# Designing a minibinder against MazF

A strand lysine, set between a second lysine and an arginine, marks this site on MazF, a toxin and transcriptional modulator from Euryarchaeota. The binder is a helical protein of 90 residues.

Target sequence: MIIEQRDIVLIHFPFTDLSRTKKRPVLVVSSDEFNRLSEDVIVVQITSNLRSGFEEYNVRISNDDLEICYGKPIIPSIVKPYIIFSLDKGLIIKKIGKLNEDKFREVLEKLKEVIFPQ

Starting binder: DDDDLADLIFMLGQDIIDAIASGDNKGEIEELIKVARKFFEEFKETVTDEKAVTDFLNDLKEELKEIIAKNPGNKELAKEFLKLLDEFLS

Predicted complex (target, then binder):
Amino acid sequence: MIIEQRDIVLIHFPFTDLSRTKKRPVLVVSSDEFNRLSEDVIVVQITSNLRSGFEEYNVRISNDDLEICYGKPIIPSIVKPYIIFSLDKGLIIKKIGKLNEDKFREVLEKLKEVIFPQ
Amino acid sequence: DDDDLADLIFMLGQDIIDAIASGDNKGEIEELIKVARKFFEEFKETVTDEKAVTDFLNDLKEELKEIIAKNPGNKELAKEFLKLLDEFLS
Repeated sequence: MIIEQRDIVLIHFPFTDLSRTKKRPVLVVSSDEFNRLSEDVIVVQITSNLRSGFEEYNVRISNDDLEICYGKPIIPSIVKPYIIFSLDKGLIIKKIGKLNEDKFREVLEKLKEVIFPQ
Repeated sequence: DDDDLADLIFMLGQDIIDAIASGDNKGEIEELIKVARKFFEEFKETVTDEKAVTDFLNDLKEELKEIIAKNPGNKELAKEFLKLLDEFLS
């Protein structure tokens, strides 16, 4: 499975506190050059809990924001650019879709706001 | 596709659990539960891998019972979701 920047993927979620398995969607933010070289990808969290976390930094997404949809439509959700982690590609179950360039740019702008002084 | 519907149920169920556990945004939790009911009804009408979904929903029920015991602030929403899970599993 080739994983590209802006892919939304379903993963086995590695941060389980209990013996229960979790499956969660994430957005791939790492560049395609990095993705080809690494066994990992860099991802940010997606959730349908629209007002969770820090609303100023959340990015709303819906099916209208998908350039590609590989199956059923997604539920209106947020991307949390401040919840960022490295993920082994072996934990990727499947591709859900690909976020369009305009919405992805909005995600990168919010990630920039988290990391760099304004 | 039936696998895609099961995956939506997995993702939505976990998001509802997270929201109930945090105790925030009660109105939005109620809306997520309504969306979950629609997906559960659609799922009942299709043939799919019932064991994986059944195992997952039973795990959610146990987690909800733990939340109810620990955090009474969202007890009514937790009971509402637990009732939905029981209806689906029966």

All structures and changes in binding described here come from computer prediction, with no laboratory measurement. Each trial modifies the reference, meaning the best design so far, and is compared with it. Replacements are always in the binder, and the residues they touch are the target's.

## The Arg51 loop and the Leu10 patch

Trial 1 changes aspartate 24 to threonine, lysine 26 to proline and glutamate 28 to threonine. Only Glu28, on helix 2, has steady contacts, including a salt bridge and a backbone hydrogen bond with the target's Arg51. The modelled interface deteriorates. Thr24 bonds to Asn49, but the short, neutral Thr28 only grazes Arg51, which may account for the loss.

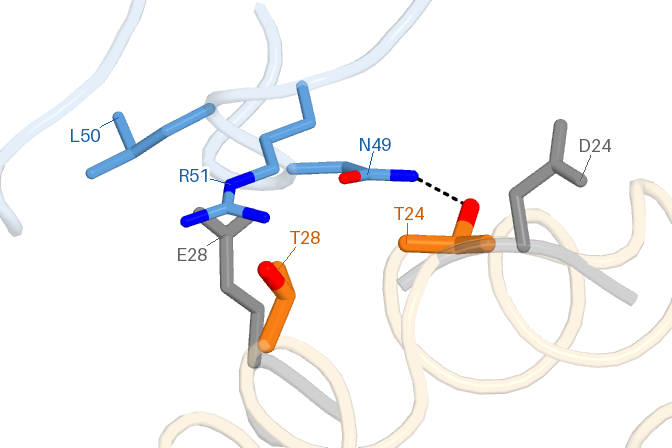
Glutamate 28 to threonine and aspartate 24 to threonine near Asn49 and Arg51, with old side chains gray, new ones orange and target residues blue. Each close-up shows one of several predicted models, with close polar atoms joined by dashes; the description keeps to bonds found in a majority of the models.

Trial 2 changes leucine 8 to glutamine, methionine 11 to isoleucine and serine 22 to glutamate, all on helix 1. Leu8 rests on Lys72, Met11 covers Leu10, Pro25 and Ile96, and Ser22 has no steady partner. The modelled interface improves, making this the reference. Ile11 still covers Leu10 and Pro25, while Gln8 bonds to the Pro73 backbone and Glu22 to Ser52. These added hydrogen bonds plausibly help secure the helix.

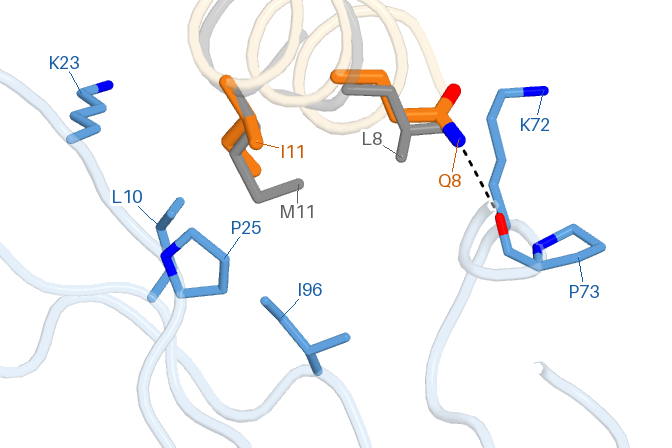
Methionine 11 to isoleucine and leucine 8 to glutamine, with Leu10, Pro25, Lys72 and Pro73.

Trial 3 changes phenylalanine 10 to histidine, isoleucine 11 to proline and glutamate 63 to lysine. The old residues meet Lys23, the Leu10 patch and Lys22, respectively. A much weaker binder is expected, and the model cannot place it reliably. Proline may disrupt helix 1, and the new lysine may repel Lys22.

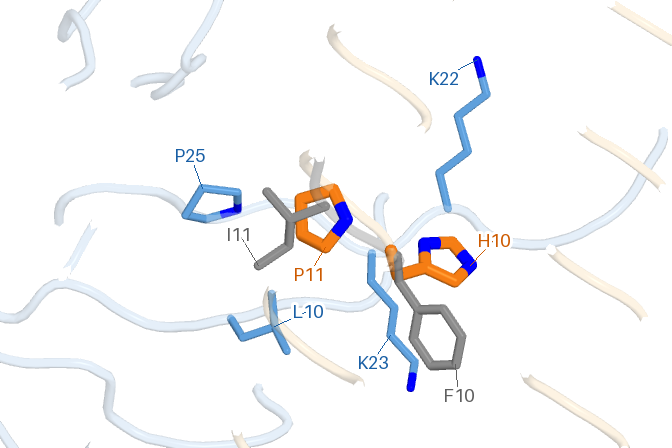
Isoleucine 11 to proline and phenylalanine 10 to histidine, near Leu10, Lys23 and Pro25.

## Helix 1 along Lys22, Ser48 and Asn49

Trial 4 changes aspartate 1 to arginine, alanine 19 to valine, glutamate 22 to aspartate and phenylalanine 39 to leucine. Ala19 lies against Asn49 and Glu22 bonds to Ser52, while Asp1 brushes Lys72 and Phe39 brushes Ile75. The modelled interface deteriorates sharply, leaving the binding position uncertain. Valine may crowd Asn49, or aspartate may fall short of Ser52.

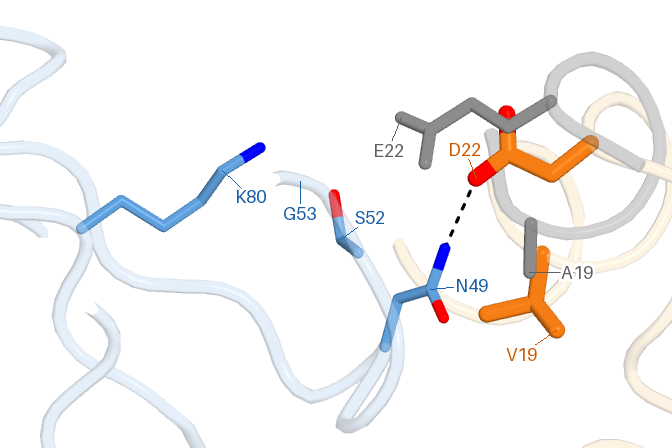
Glutamate 22 to aspartate and alanine 19 to valine, beside Asn49 and Ser52.

Trial 5 changes leucine 5 to glutamate, glutamine 14 to methionine and aspartate 15 to serine. Leu5 touches Lys72, Gln14 bonds to the Lys23 backbone, and Asp15 engages Arg24, Thr47 and Ser48. This is expected to be a far weaker binder. Met14 lies on Lys22 and Arg24 but loses the backbone bond, and Ser15 keeps bonds to Thr47 and Ser48 without the salt bridge to Arg24. The lost polar contacts are a likely cause.

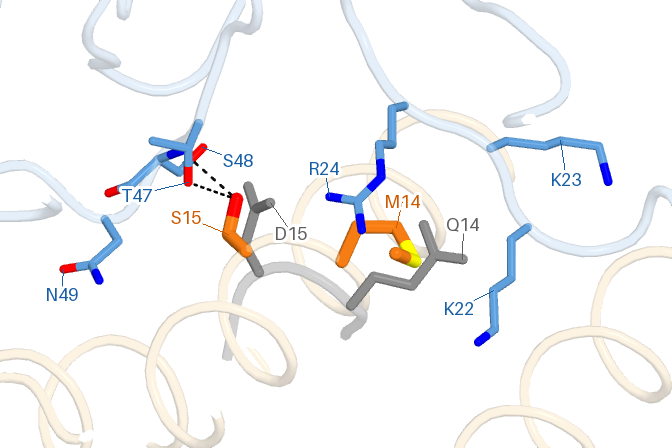
Aspartate 15 to serine and glutamine 14 to methionine, with Lys23, Arg24, Thr47 and Ser48.

Trial 6 changes glutamine 14 to asparagine, aspartate 24 to threonine, phenylalanine 39 to lysine and asparagine 58 to arginine. Gln14 holds the Lys23 backbone, Asp24 bonds to Asn49, Phe39 skims Ile75, and Asn58 has no steady contact. A stronger binder is expected, and all four replacements enter the reference. Asn14 preserves the backbone bond with a shorter amide, and binder Leu12 now packs against Ile75. The other new residues touch little or nothing and binder Asp15 loses its Arg24 salt bridge, so the contacts do not readily explain the gain.

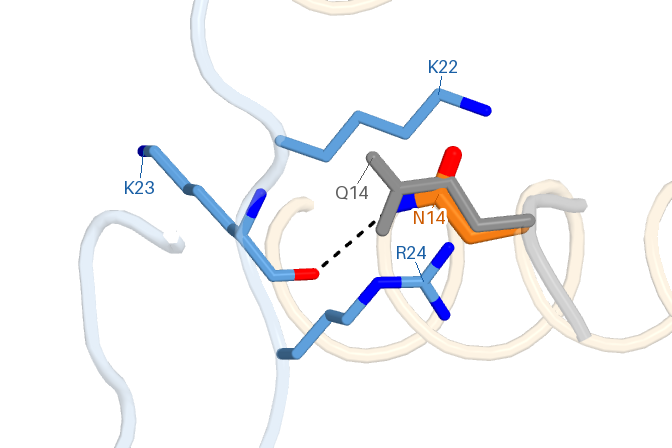
Glutamine 14 to asparagine, beside Lys22, Lys23 and Arg24.

Trial 7 changes aspartate 15 to serine, alanine 19 to tyrosine, asparagine 25 to tyrosine and glutamate 42 to aspartate. The original residues contact Thr47 and Ser48, Asn49, Arg51 and Lys72, in that order. The modelled interface deteriorates severely, with no dependable placement. Tyrosine may be too bulky against Asn49, though serine 15 also recurs from trial 5.

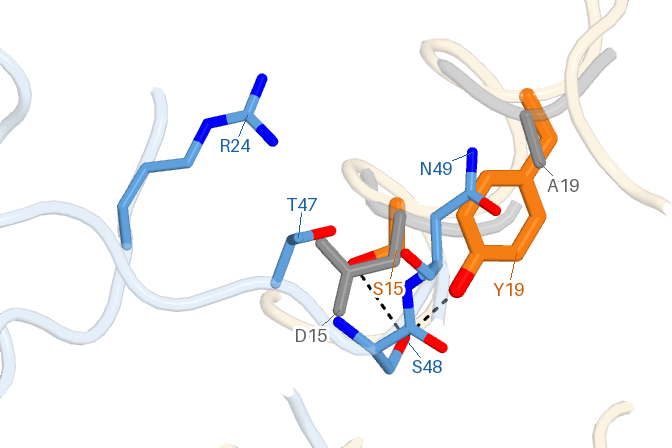
Aspartate 15 to serine and alanine 19 to tyrosine, near Thr47, Ser48 and Asn49.

## Helix 2 and the loops at Leu50 and Lys72

Trial 8 changes glutamine 8 to methionine, phenylalanine 10 to methionine, glutamate 28 to threonine and valine 47 to glycine. Gln8 bonds to the Pro73 backbone and Phe10 lies on Lys23. Glu28 now bonds to the Leo50 backbone, and Val47 has no steady contact. The modelled interface is essentially unchanged, so the reference stays. Met8 touches Lys72 and Ile75, Met10 keeps Lys23, and Thr28 rests on Arg51. New packing may offset the lost backbone bonds.

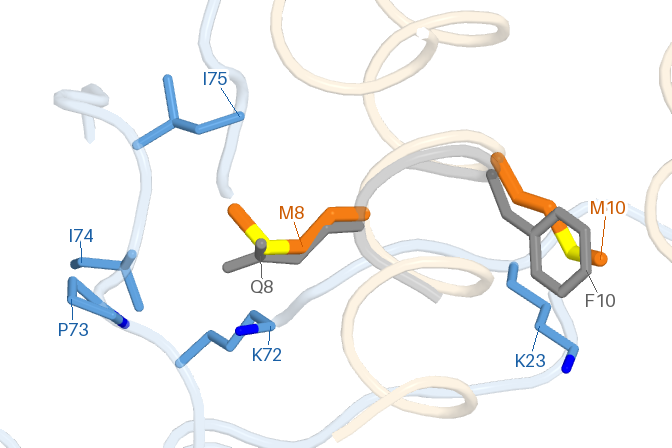
Glutamine 8 to methionine and phenylalanine 10 to methionine, with Lys23, Lys72 and Ile75.

Trial 9 changes isoleucine 17 to alanine, glutamate 28 to threonine and leucine 60 to asparagine. Of these, only Glu28 steadily touches the target, at Leu50 and Arg51. The design is expected to be a weaker binder. Thr28 again keeps just Arg51. Since trial 8 tolerates that, removing two large hydrophobic side chains may have loosened the binder's own fold.

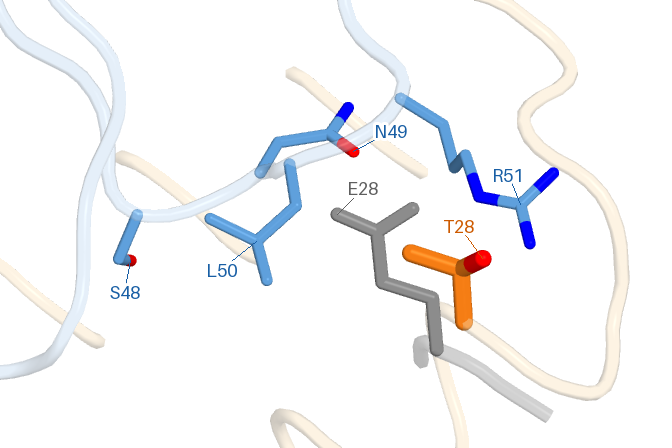
Glutamate 28 to threonine, next to Leu50 and Arg51.

Trial 10 changes asparagine 14 to lysine, glutamate 28 to valine and glutamate 42 to glutamine. Asn14 and Glu28 bond to the backbones of Lys23 and Leu50, and Glu42 pairs with Lys72. The modelled interface deteriorates greatly. Val28 packs on Asn49 and Arg51, but both backbone bonds vanish, Gln42 loses its partner, and Lys14 sits close to Arg24. Charge repulsion probably compounds the losses.

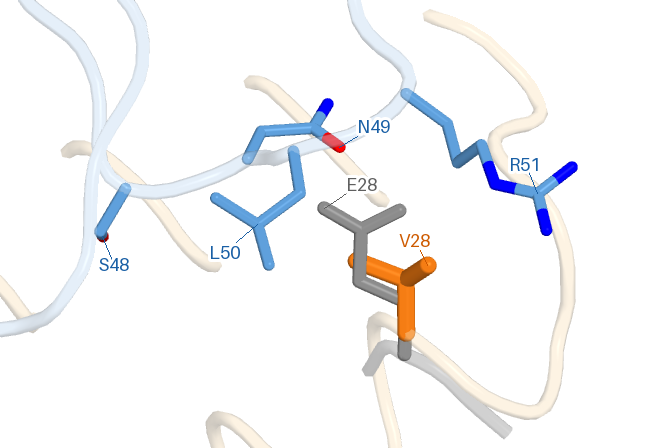
Glutamate 28 to valine, with Asn49, Leu50 and Arg51.

Trial 11 changes aspartate 4 to tyrosine on helix 1, plus aspartate 59 to proline and glutamate 63 to lysine on helix 3. These acids pair with Lys94, Arg20 and Lys22, respectively. A much weaker binder is expected. Tyr4 spreads over Tyr70, Gly71, Lys72 and Lys94 and bonds to the Lys95 backbone. That apparently cannot offset the lost salt bridges and a proline within a helix.

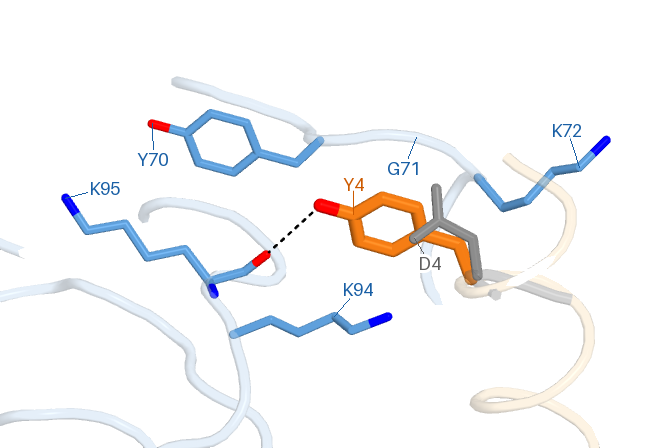
Aspartate 4 to tyrosine, among Tyr70, Lys72, Lys94 and Lys95.

## Thr47 and Ser48

Trial 12 changes phenylalanine 10 to glutamate, aspartate 15 to glutamate and leucine 32 to arginine. Phe10 lies on Lys23, Asp15 bonds to Thr47 and Ser48, and Leu32 touches Ser48. The modelled interface deteriorates. Glu10 gains a salt bridge to Lys23, but Glu15 loses the Thr47 hydrogen bond and Arg32 makes only glancing contact. The longer side chains may fit poorly around Ser48.

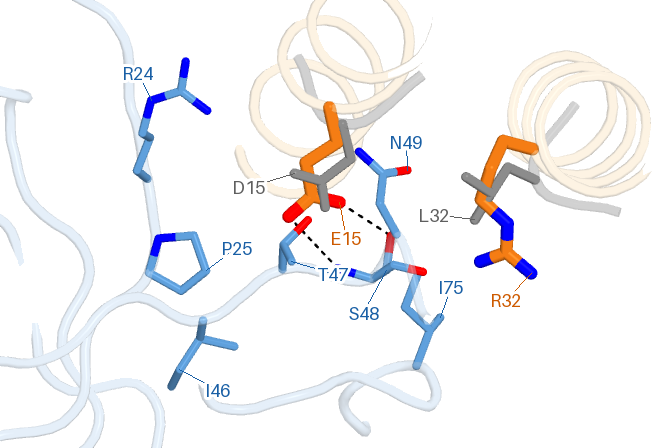
Aspartate 15 to glutamate and leucine 32 to arginine, near Thr47, Ser48 and Asn49.

Trial 13 changes aspartate 15 to glutamate, glutamate 22 to methionine and threonine 24 to serine. Asp15 holds Thr47 and Ser48, Glu22 bonds to Ser52, and Thr24 grazes Asn49. This binder is expected to be far weaker. Glu15 keeps its bonds, but Met22 loses Ser52 and binder Asn14 releases the Lys23 backbone. The extra length at position 15 may shift the helix.

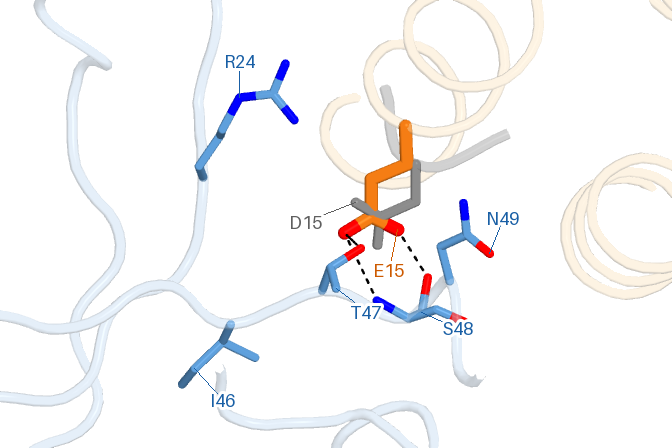
Aspartate 15 to glutamate, with Arg24, Thr47 and Ser48.

## Leu10, Lys23 and Ile75

Trial 14 changes aspartate 7 to glutamate, leucine 12 to phenylalanine, asparagine 25 to serine and aspartate 59 to asparagine. Asp7 bridges Lys23 and Lys94, Leu12 touches Ile75, Asn25 touches Arg51, and Asp59 pairs with Arg20. The modelled interface deteriorates sharply, and no reliable arrangement emerges. Crowding on helix 1 and the lost charge opposite Arg20 are possible causes.

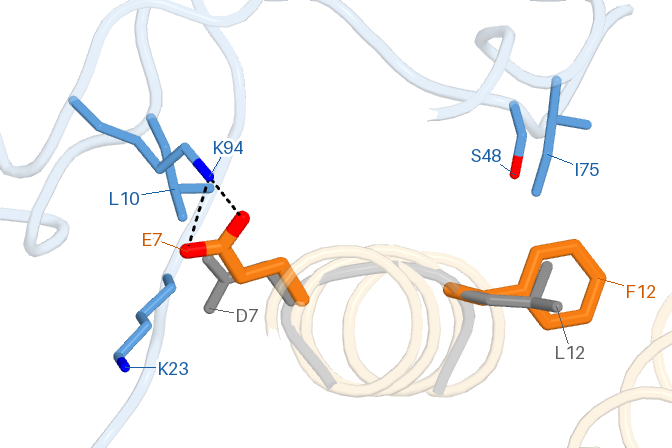
Aspartate 7 to glutamate and leucine 12 to phenylalanine, near Lys23, Ile75 and Lys94.

Trial 15 changes phenylalanine 10 to tyrosine, isoleucine 11 to leucine, glutamate 28 to histidine and aspartate 59 to serine. Their existing contacts are Lys23, the Leu10 patch, Leu50 and Arg51, and Arg20, respectively. A considerably weaker binder is expected. Tyr10 and Leu11 retain the packing, but His28 shifts its bond to the Ser48 backbone and Ser59 scarcely reaches Arg20. Losing two acids against this basic surface may matter.

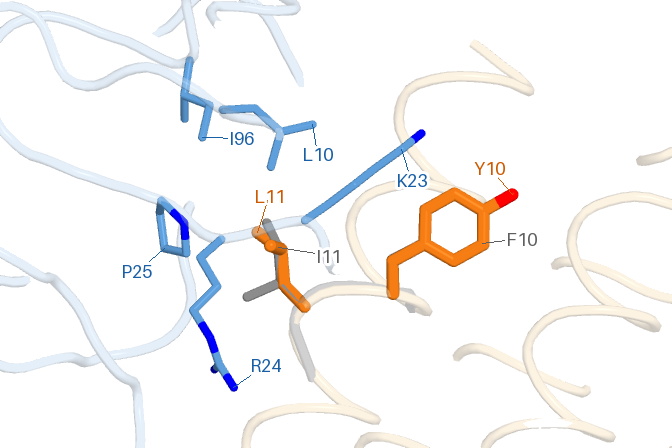
Isoleucine 11 to leucine and phenylalanine 10 to tyrosine, with Leu10, Lys23 and Pro25.

Trial 16 changes leucine 5 to phenylalanine, aspartate 7 to lysine, phenylalanine 10 to lysine and isoleucine 11 to valine. Leu5 touches Lys72, Asp7 pairs with Lys23 and Lys94, Phe10 lies on Lys23, and Ile11 covers Leu10 and Pro25. The modelled interface deteriorates drastically, and the binder's position is unresolved. The new lysines probably repel the target's own.

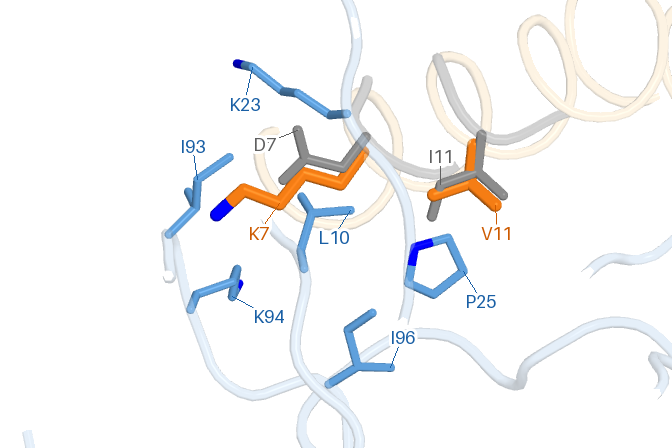
Aspartate 7 to lysine and isoleucine 11 to valine, near Leu10, Lys23 and Lys94.

Trial 17 changes phenylalanine 10 to glutamate, asparagine 25 to aspartate and valine 35 to methionine. Phe10 lies on Lys23, Asn25 touches Arg51, and Val35 has no steady contact. The modelled interface improves, and this becomes the reference. Glu10 packs against Lys23 and forms a salt bridge with it, Asp25 only brushes Arg51, and Met35 reaches Ile75 as binder Leu12 loses it. Both new contacts plausibly help, though Glu10 also appears in trial 12, so it alone guarantees nothing.

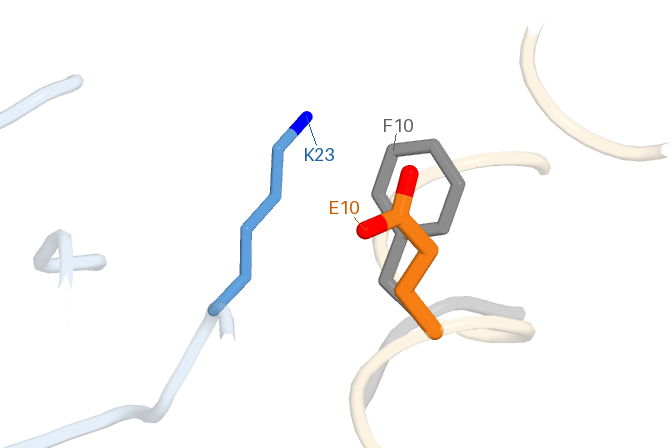
Phenylalanine 10 to glutamate, beside Lys23.

## The whole interface

The best design combines trials 2, 6 and 17. Its interface is confidently predicted, and it is expected to be a far stronger binder than the starting design.

Final binder: DDDDLADQIEILGNDIIDAIAEGTDKGEIEELIKMARKKFEEFKETVTDEKAVTDFLRDLKEELKEIIAKNPGNKELAKEFLKLLDEFLS

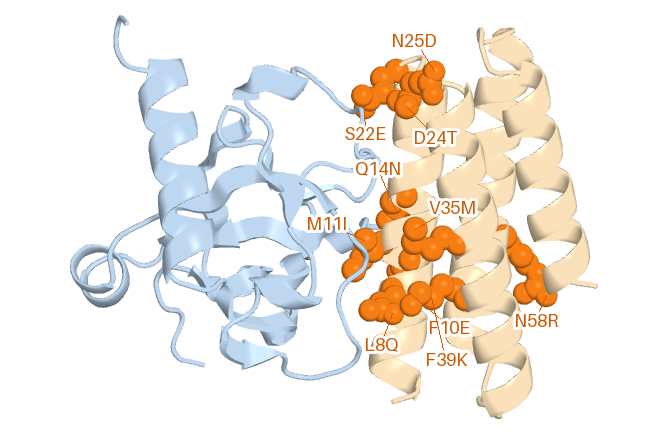
The final complex, with the target pale blue, the binder pale orange and side chains that differ from the start as orange spheres.

Because replacements come in groups, preferences at individual positions remain inferences. The predictions favor binder acids facing the target's basic residues: Asp4 at Lys94, Asp7 at Lys23 and Lys94, Glu10 at Lys23, Asp18 at Arg24, Glu42 at Lys72, Asp59 at Arg20 and Glu63 at Lys22.

They also favor hydrogen bonds of suitable reach, from binder Asn14 to the Lys23 backbone, Asp15 to Thr47 and Ser48, and Glu22 to Ser52. The backbone bonds from binder Gln8 and Glu28 seem more negotiable. For packing, they favor binder Ile11 on Leu10 and Pro25, a small Ala19 at Asn49, Leu32 at Ser48 and Met35 at Ile75.

The predictions argue against positive charges facing the basic residues, prolines inside helices, bulk at binder position 19, a longer or shorter side chain at position 15, and loss of the amide at position 14.